# Shaping an antibody Fv against YedF

The target is the sulfurtransferase-like selenium metabolism protein YedF from Bacillota.

Target sequence: MKNIIVINSDKMGSGDDDLGHKLMGAFLKKLWARRESPELVILYNSGVRLLSKENGYMDVMHGLDEKGVEIIACGTCIDAYDMRASMTTGRISNMEEIVDIMMKAKKVITI

Starting Fv, numbered sequentially along each chain: VH: EVQLVQSGAEVKKPGSSVKVSCKASGGTFRSVMMSWVRQAPGQGLEWMGGILIRTGFPNYAQKFQGRVTITADESTSTAYMELSSLRSEDTAVYYCARFPTRVNADGNSWGQGTLVTVSS VL: NFMLTQPHSVSESPGKTVTISCTRSSGKIDYLQLYWYQQRPGSAPTTVIYRATILSSGVPDRFSGSIDSSSNSASLTISGLKTEDEADYYCQSYDDDKQSAVFGGGTKLTVL

Folding the sequences together gives this model.
Amino acid sequence: MKNIIVINSDKMGSGDDDLGHKLMGAFLKKLWARRESPELVILYNSGVRLLSKENGYMDVMHGLDEKGVEIIACGTCIDAYDMRASMTTGRISNMEEIVDIMMKAKKVITI
Amino acid sequence: EVQLVQSGAEVKKPGSSVKVSCKASGGTFRSVMMSWVRQAPGQGLEWMGGILIRTGFPNYAQKFQGRVTITADESTSTAYMELSSLRSEDTAVYYCARFPTRVNADGNSWGQGTLVTVSS
Amino acid sequence: NFMLTQPHSVSESPGKTVTISCTRSSGKIDYLQLYWYQQRPGSAPTTVIYRATILSSGVPDRFSGSIDSSSNSASLTISGLKTEDEADYYCQSYDDDKQSAVFGGGTKLTVL
């Protein structure tokens, strides 16, 4: 397990919500465009909303998936946001696996 | 279309171990849980455990905890199931199954089965 | 883990329609990870339905799957029943918390 990215919100940074959403979109588009990819992206809390077909991130999240990035969503969070019907990609995980991944990764980047 | 080919039938003595292999071809080996499911004569399907290939994270059914080990070799697209301390009631057909983990993935694939007979 | 309960056996005449139920004991039944398998005697299981309602490639459209949220159950329906449909049928779901598969006990379909 080399590099992983953790996304704990659908907004990048705390402050202006519209700016936070814009920055998240920009970050994901630049991540998608890079030659190098993280091995995994872990989503929890409102970060799971990036997987919803209704939130404007579908193309970039599918693009990352198609490049071979494994996208992992916290199951408790998916249930809390009522997202089982609206998820378009990624897989559902539990906290035991998420902790194991974080402890084994060489680098964890949180945004 | 993914194909799963398992190793051949085995006859084992009580107290020994068996290791069954399952080679995948024709699809991605990543983003799946490779599962092992057994079926004793006249019985239903019984999940033994599985391994998440990308992370190497195994999960085992409580009934088999301590006796089963499931591993995978991503470079050869092969999963393995080893069952130790064999008893006559472990006589069964052992299936591997490819369970795609992504919500937008296709359905599951099954291997042909491996008969393991435990007799003295 | 939760349990999936299926009838032990069902039977029906050729040309008729049969429905096999699969009821989840706790937690809500899950569209995303609900599968139906067919197993003919002496053969490995094959997937007939995935994501509760989607037919696997090559499966006749007389097979269909559905979810009933009020009864917390899934159903496999086979219309225009043929003698070749005689098999054991299993539902399967997934316990995300334990990362484990859960199988129903299976239903023997007899076509008389």
């Amino acid at each position: 397990m080399k590099n992983i990215i953790v996304i704990n919100s659908d907004k990048m940074g705390s402050g202006d919500d519209d700016l936070g959403h814009k920055l998240m979109g920009a970050f994901l588009k630049k991540l998608w465009a890079r030659r190098e990819s993280p091995e995994l992206v872990i989503l929890y809390n409102s970060g799971v909303r990036l997987l919803s077909k209704e939130n404007g991130y579908m193309d970039v999240m599918h693009g990352l998936d198609e490049k071979g990035v494994e996208i992992i969503a916290c199951g408790t969070c998916i249930d809390a946001y009522d997202m089982r019907a609206s998820m378009t990609t990624g897989r559902i995980s539990n906290m035991e696996e998420i902790v194991d991944i974080m402890m084994k990764a060489k680098k964890v980047i949180t945004i | 279309e993914v194909q799963l080919v398992q190793s051949g039938a085995e006859v084992k003595k009580p107290g020994s171990s068996v290791k069954v292999s399952c080679k995948a071809s024709g699809g991605t080996f990543r983003s799946v849980m490779m599962s092992w499911v057994r079926q004793a004569p006249g019985q239903g399907l019984e999940w033994m455990g599985g391994i998440l290939i990308r992370t190497g994270f195994p999960n085992y059914a409580q009934k088999f905890q301590g006796r089963v080990t499931i591993t995978a070799d991503e470079s050869t697209s092969t999963a393995y199931m080893e069952l130790s301390s064999l008893r006559s009631e472990d006589t069964a057909v052992y299936y591997c199954a490819r369970f795609p983990t992504r919500v937008n993935a296709d359905g599951n694939s099954w291997g042909q089965g491996t008969l393991v007979t435990v007799s003295s | 883990n939760f349990m999936l309960t299926q009838p032990h056996s069902v039977s029906e005449s050729p040309g008729k329609t049969v429905t096999i139920s699969c009821t989840r004991s706790s937690g809500k039944i899950d569209y995303l990870q609900l599968y139906w398998y067919q197993q003919r005697p002496g053969s490995a299981p094959t997937t007939v339905i995935y994501r509760a309602t989607i037919l696997s490639s090559g499966v006749p459209d007389r097979f269909s799957g559905s979810i009933d949220s009020s009864s917390n159950s899934a159903s496999l329906t086979i219309s225009g029943l043929k003698t070749e449909d005689e098999a054991d049928y299993y539902c399967q779901s997934y316990d995300d918390d334990k990362q484990s598969a859960v199988f129903g006990g299976g239903t023997k379909l007899t076509v008389l």

All structures and outcomes here are computed predictions, not laboratory measurements.

## The light chain loops and heavy CDR1

Round 1 puts leucine in place of light Asp96 and serine in place of light Gln99. The aspartate forms a salt bridge with target Arg84 and touches target Ile92, while the glutamine rests on target Asn94. Predicted affinity decreases, so the starting design remains the current lead. The leucine lies against target Ile92 and Ser93, and both new residues hydrogen-bond to target Asn94. This probably fails to repay the loss of the salt bridge and of light Asp97's backbone bond to that asparagine.

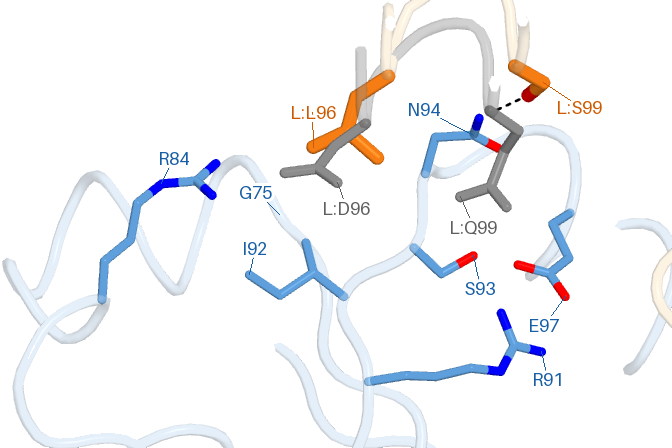
Leucine in place of light Asp96 and serine in place of light Gln99, with old side chains gray, new ones orange, and target residues such as Arg84 and Asn94 blue. Throughout, dashed lines are the polar contacts of just the one model drawn; a bond that most other predictions lack is treated as absent in the text.

Round 2 introduces lysine in place of heavy Arg30, phenylalanine in place of heavy Leu52 and serine in place of light Tyr31. Of the old residues, only the leucine has a steady contact, with target Arg91. Predicted affinity increases, and all three mutations are kept. The phenylalanine still meets target Arg91, and the serine finds no partner. The lysine forms a salt bridge with target Asp65, bonds to its backbone and lies along target Gly68 and Glu70, while heavy Arg54 gains a bond to the backbone of target Gly68. This new polar foothold may explain the gain, although no mutation is tested alone.

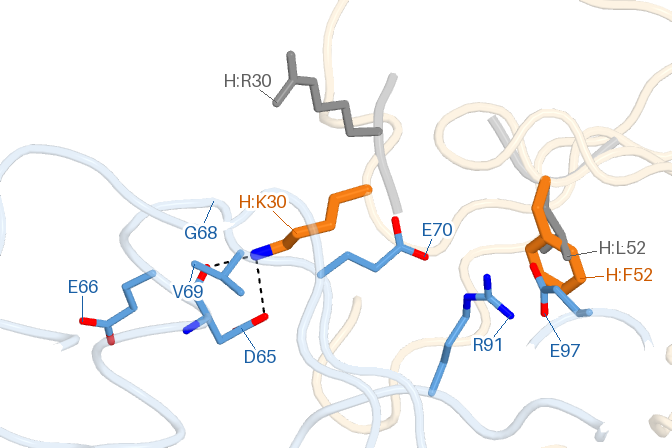
Lysine in place of heavy Arg30 and phenylalanine in place of heavy Leu52, with target Asp65, Glu70 and Arg91.

Round 3 tries glycine in place of heavy Ser31 and leucine in place of light Gln99. The serine hydrogen-bonds to target Glu70 and touches target Arg91; the glutamine contacts target Asn94 and bonds to target Glu97. The pair increases predicted affinity and joins the current lead. Glycine keeps the backbone bond to target Glu70, which now also forms a salt bridge with heavy Arg54. The leucine spreads over target Ser93, Asn94 and Glu97. Freeing a carboxylate for a charged partner may help, as may the broader packing.

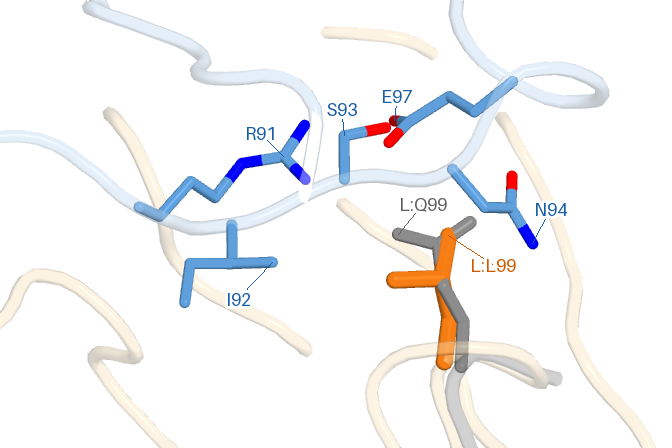
Leucine in place of light Gln99, beside target Ser93, Asn94 and Glu97.

## Heavy CDR2 and the light chain flank

Round 4 places leucine in place of heavy Thr55 and histidine in place of heavy Phe57. The threonine nestles against target Met1 and Ile101 and hydrogen-bonds to target Glu97. The phenyl ring covers Glu96, Glu97 and Asp100 on a target helix. Predicted affinity decreases sharply, and both mutations are dropped. The leucine only grazes its neighbors, while the histidine bonds to target Asp100 but leaves target Glu96. A larger side chain without a hydroxyl seems a poor fit for the threonine's partly polar niche, though the ring change may also contribute.

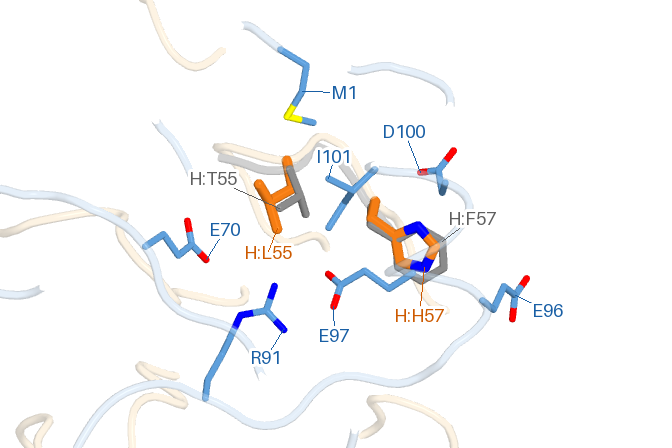
Leucine in place of heavy Thr55 and histidine in place of heavy Phe57, with target Met1, Glu97, Asp100 and Ile101.

Round 5 uses leucine in place of heavy Phe52, which touches target Arg91, and serine in place of light Lys28, which has no lasting contact. Predicted affinity is essentially unchanged, and the current lead stands. The leucine also reaches target Arg91, and the serine stays unengaged. Either hydrophobic residue apparently serves at heavy position 52, which hints that the gain in round 2 arises elsewhere.

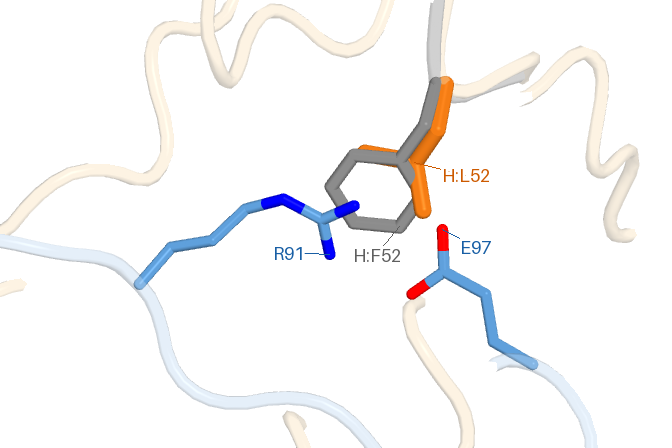
Leucine in place of heavy Phe52, near target Arg91 and Glu97.

Round 6 combines leucine in place of heavy Phe52, glutamate in place of light Leu32 and glutamine in place of light Leu99. The old residues respectively rest on target Arg91, brush target Arg84, and cover target Ser93, Asn94 and Glu97. A large decrease in predicted affinity follows, and the set is discarded. The glutamate forms no steady contact despite the nearby arginine, and the glutamine bonds to target Glu97 but gives up target Ser93. Since the heavy mutation keeps its contact and is tolerated in round 5, the light mutations are the likelier cause.

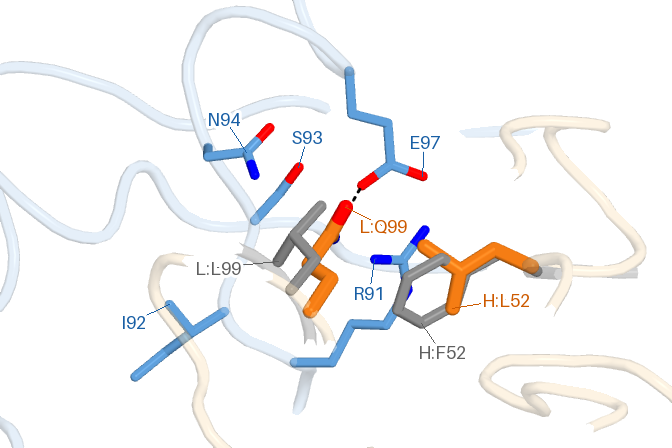
Glutamine in place of light Leu99 and leucine in place of heavy Phe52, with target Arg91, Ser93, Asn94 and Glu97.

Round 7 brings tyrosine in place of heavy Lys30, glutamine in place of heavy Thr55 and tyrosine in place of heavy Phe57. The lysine pairs with target Asp65, and the other two meet the helix around target Glu97. Predicted affinity decreases, leaving the current lead as it is. Heavy Tyr30 retains the bond to the backbone of target Asp65 but cannot form the salt bridge. The glutamine bonds to target Glu70 instead of Glu97, heavy Arg54 loses its hold on target Glu70, and heavy Tyr57 misses target Glu96. The broken charge pairs are a plausible cause.

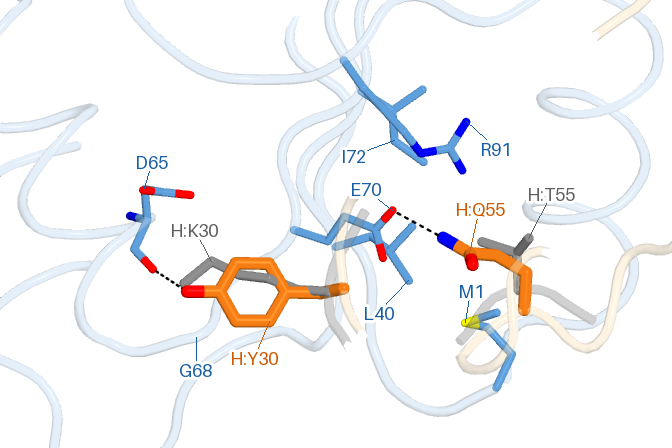
Glutamine in place of heavy Thr55 and tyrosine in place of heavy Lys30, with target Met1, Asp65 and Glu70.

Round 8 tests asparagine in place of light Leu32, which skims target Arg84, and lysine in place of light Asp97, whose backbone bonds to target Asn94. Here predicted affinity increases, and both mutations are carried forward. The new residues make the same contacts as the old, and heavy Thr55 now also touches target Leu40. These contacts do not readily explain the improvement.

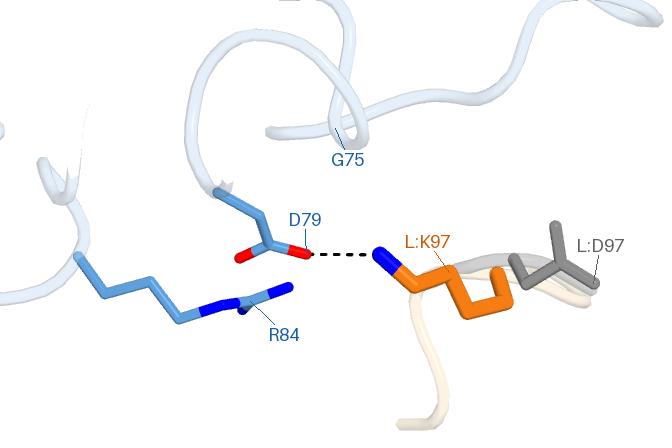
Lysine in place of light Asp97, with target Gly75, Asp79 and Arg84.

## Heavy CDR3 and the surrounding loops

Round 9 puts asparagine in place of heavy Thr55 and leucines in place of heavy Arg102 and Val103. The threonine sits among target Met1, Leu40, Glu97 and Ile101, and the arginine pairs with target Asp65. The valine lies along target Met87 to Thr89, with a bond between its backbone and that of target Gly90. Predicted affinity decreases steeply, and nothing is kept. The asparagine preserves the bond to target Glu97 but loses target Leu40 and Ile101. Both leucines touch the target loop, yet the salt bridge and backbone bond disappear. Losses at both sites probably add up.

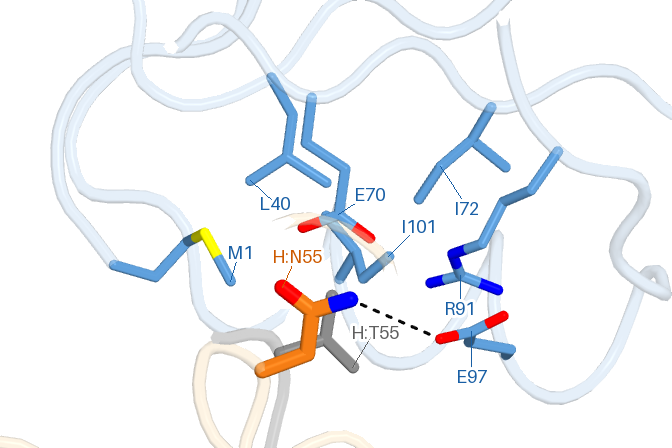
Asparagine in place of heavy Thr55, among target Met1, Leu40, Glu97 and Ile101.

Round 10 has serine in place of heavy Thr28 and isoleucine in place of light Leu34. Neither old residue holds a contact with the target. Predicted affinity stays about level, and the current lead is retained. The replacements are equally unengaged, which fits the neutral result for two conservative changes.

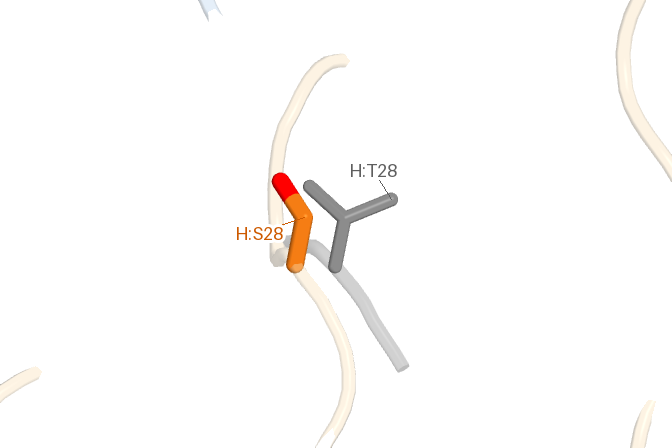
Serine in place of heavy Thr28, with no target residue near enough to show.

Round 11 introduces isoleucine in place of heavy Thr55, the hydrogen-bond partner of target Glu97, and histidine in place of light Leu99, which covers target Ser93 and Asn94. The result is a large decrease in predicted affinity, and the pair is rejected. Isoleucine keeps the hydrophobic contacts but loses target Glu97, while its backbone and that of heavy Gly56 bond to target Lys104. The histidine trades target Asn94 for a bond to target Glu97. Heavy Arg54 also loses packing, suggesting that its loop settles differently without the threonine's hydroxyl.

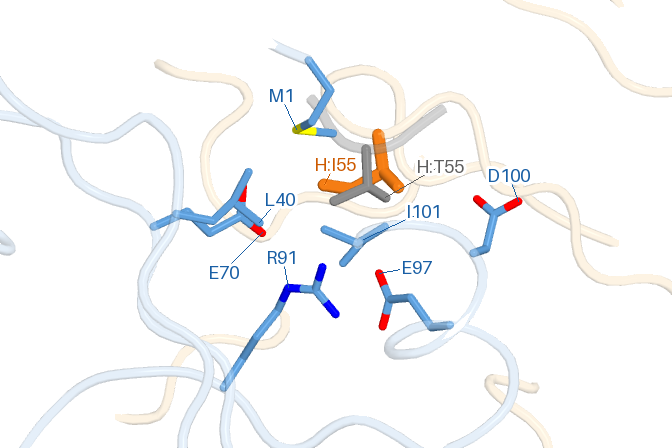
Isoleucine in place of heavy Thr55, with target Met1, Leu40, Glu97 and Ile101.

Round 12 tries valine in place of heavy Thr55, in the niche beside target Glu97, and asparagine in place of heavy Val103, which follows target Met87 to Gly90. Predicted affinity decreases greatly, so neither is adopted. Valine resembles threonine in shape, yet of the old contacts it keeps only target Ile101, and the backbone again bonds to target Lys104. The asparagine merely brushes the target loop, and heavy Arg102 loses its salt bridge. Both the missing hydroxyl and the loosened heavy CDR3 may matter.

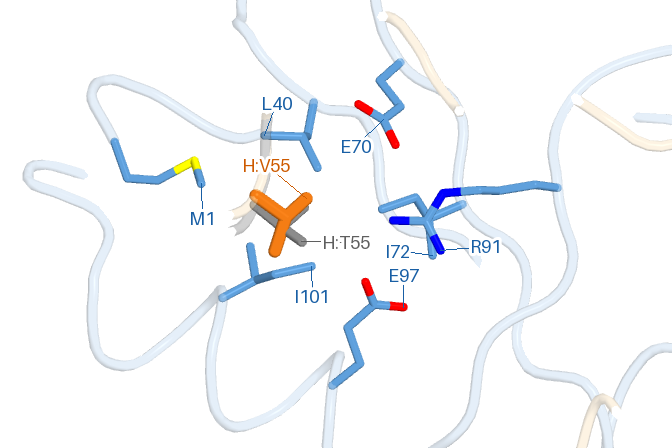
Valine in place of heavy Thr55, with target Met1, Glu97 and Ile101.

## Around the target's Glu70 strand and Glu97 helix

Round 13 combines alanine in place of heavy Gly31, leucine in place of heavy Arg54 and threonine in place of heavy Gly56. The first glycine bonds to target Glu70, and the second grazes target Lys104. The arginine pairs with target Glu70 and bonds to the backbones of target Glu39 and Gly68. Predicted affinity decreases, and the current lead holds. Alanine keeps its backbone bond and threonine gains one to target Lys104, but leucine only leans on target Glu70. Heavy Lys30 also parts from target Asp65. The eroded polar network likely outweighs the gains.

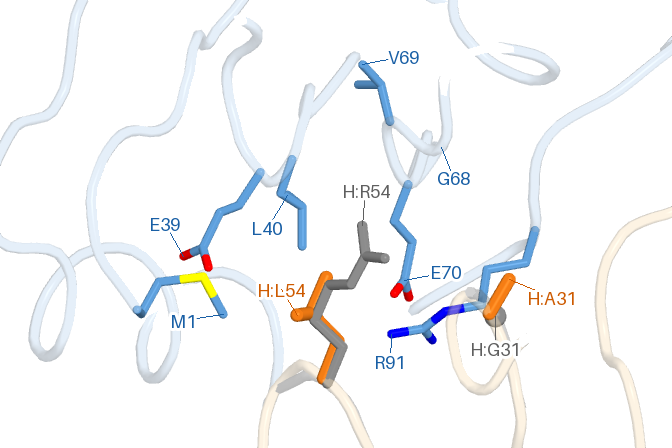
Leucine in place of heavy Arg54 and alanine in place of heavy Gly31, with target Glu39, Gly68 and Glu70.

Round 14 uses serine in place of heavy Gly31, bonded to target Glu70, and asparagine in place of heavy Phe57, which lies across target Glu96, Glu97 and Asp100. This decreases predicted affinity, and the mutations are set aside. The serine has no steady contact, and neighboring heavy Lys30 lets go of target Asp65. The asparagine bonds to target Asp100 and Lys104, but such bonds compete with water and may not replace the ring's packing.

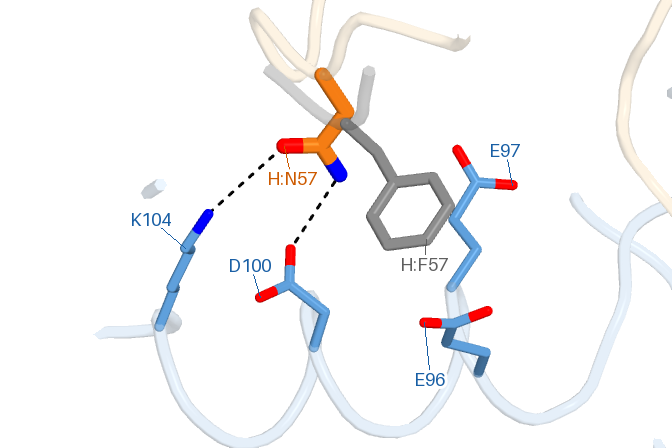
Asparagine in place of heavy Phe57, facing target Glu96, Glu97, Asp100 and Lys104.

## The whole interface

The best design comes from round 8, with a confidently modelled interface and a large increase in predicted affinity over the start. It carries heavy Lys30, Gly31 and Phe52, and light Ser31, Asn32, Lys97 and Leu99.

Final Fv: VH: EVQLVQSGAEVKKPGSSVKVSCKASGGTFKGVMMSWVRQAPGQGLEWMGGIFIRTGFPNYAQKFQGRVTITADESTSTAYMELSSLRSEDTAVYYCARFPTRVNADGNSWGQGTLVTVSS VL: NFMLTQPHSVSESPGKTVTISCTRSSGKIDSNQLYWYQQRPGSAPTTVIYRATILSSGVPDRFSGSIDSSSNSASLTISGLKTEDEADYYCQSYDDKKLSAVFGGGTKLTVL

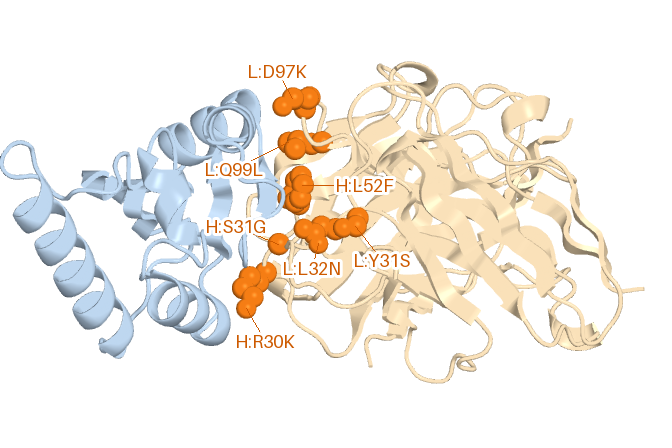
The final complex, with the target pale blue, the binder pale orange and side chains that differ from the start as orange spheres.

Because every round changes several residues, preferences at single positions are inferences. The predictions favor complementary charges: heavy Lys30 and Arg102 at target Asp65, heavy Arg54 at target Glu70, and light Asp30 and Asp96 at target Arg84. They also favor glycine at heavy position 31, a phenyl ring at heavy 57 against the target helix, compact valine at heavy 103, and leucine at light 99. Heavy position 52 accepts leucine or phenylalanine.

The most consistent signal concerns heavy Thr55, which offers a hydroxyl to target Glu97 and a small nonpolar surface to target Met1, Leu40 and Ile101. Every variant that replaces it has lower predicted affinity. The predictions argue against giving up either half of that chemistry, removing paired charges, or trading well-seated hydrophobic side chains for extra hydrogen bonds.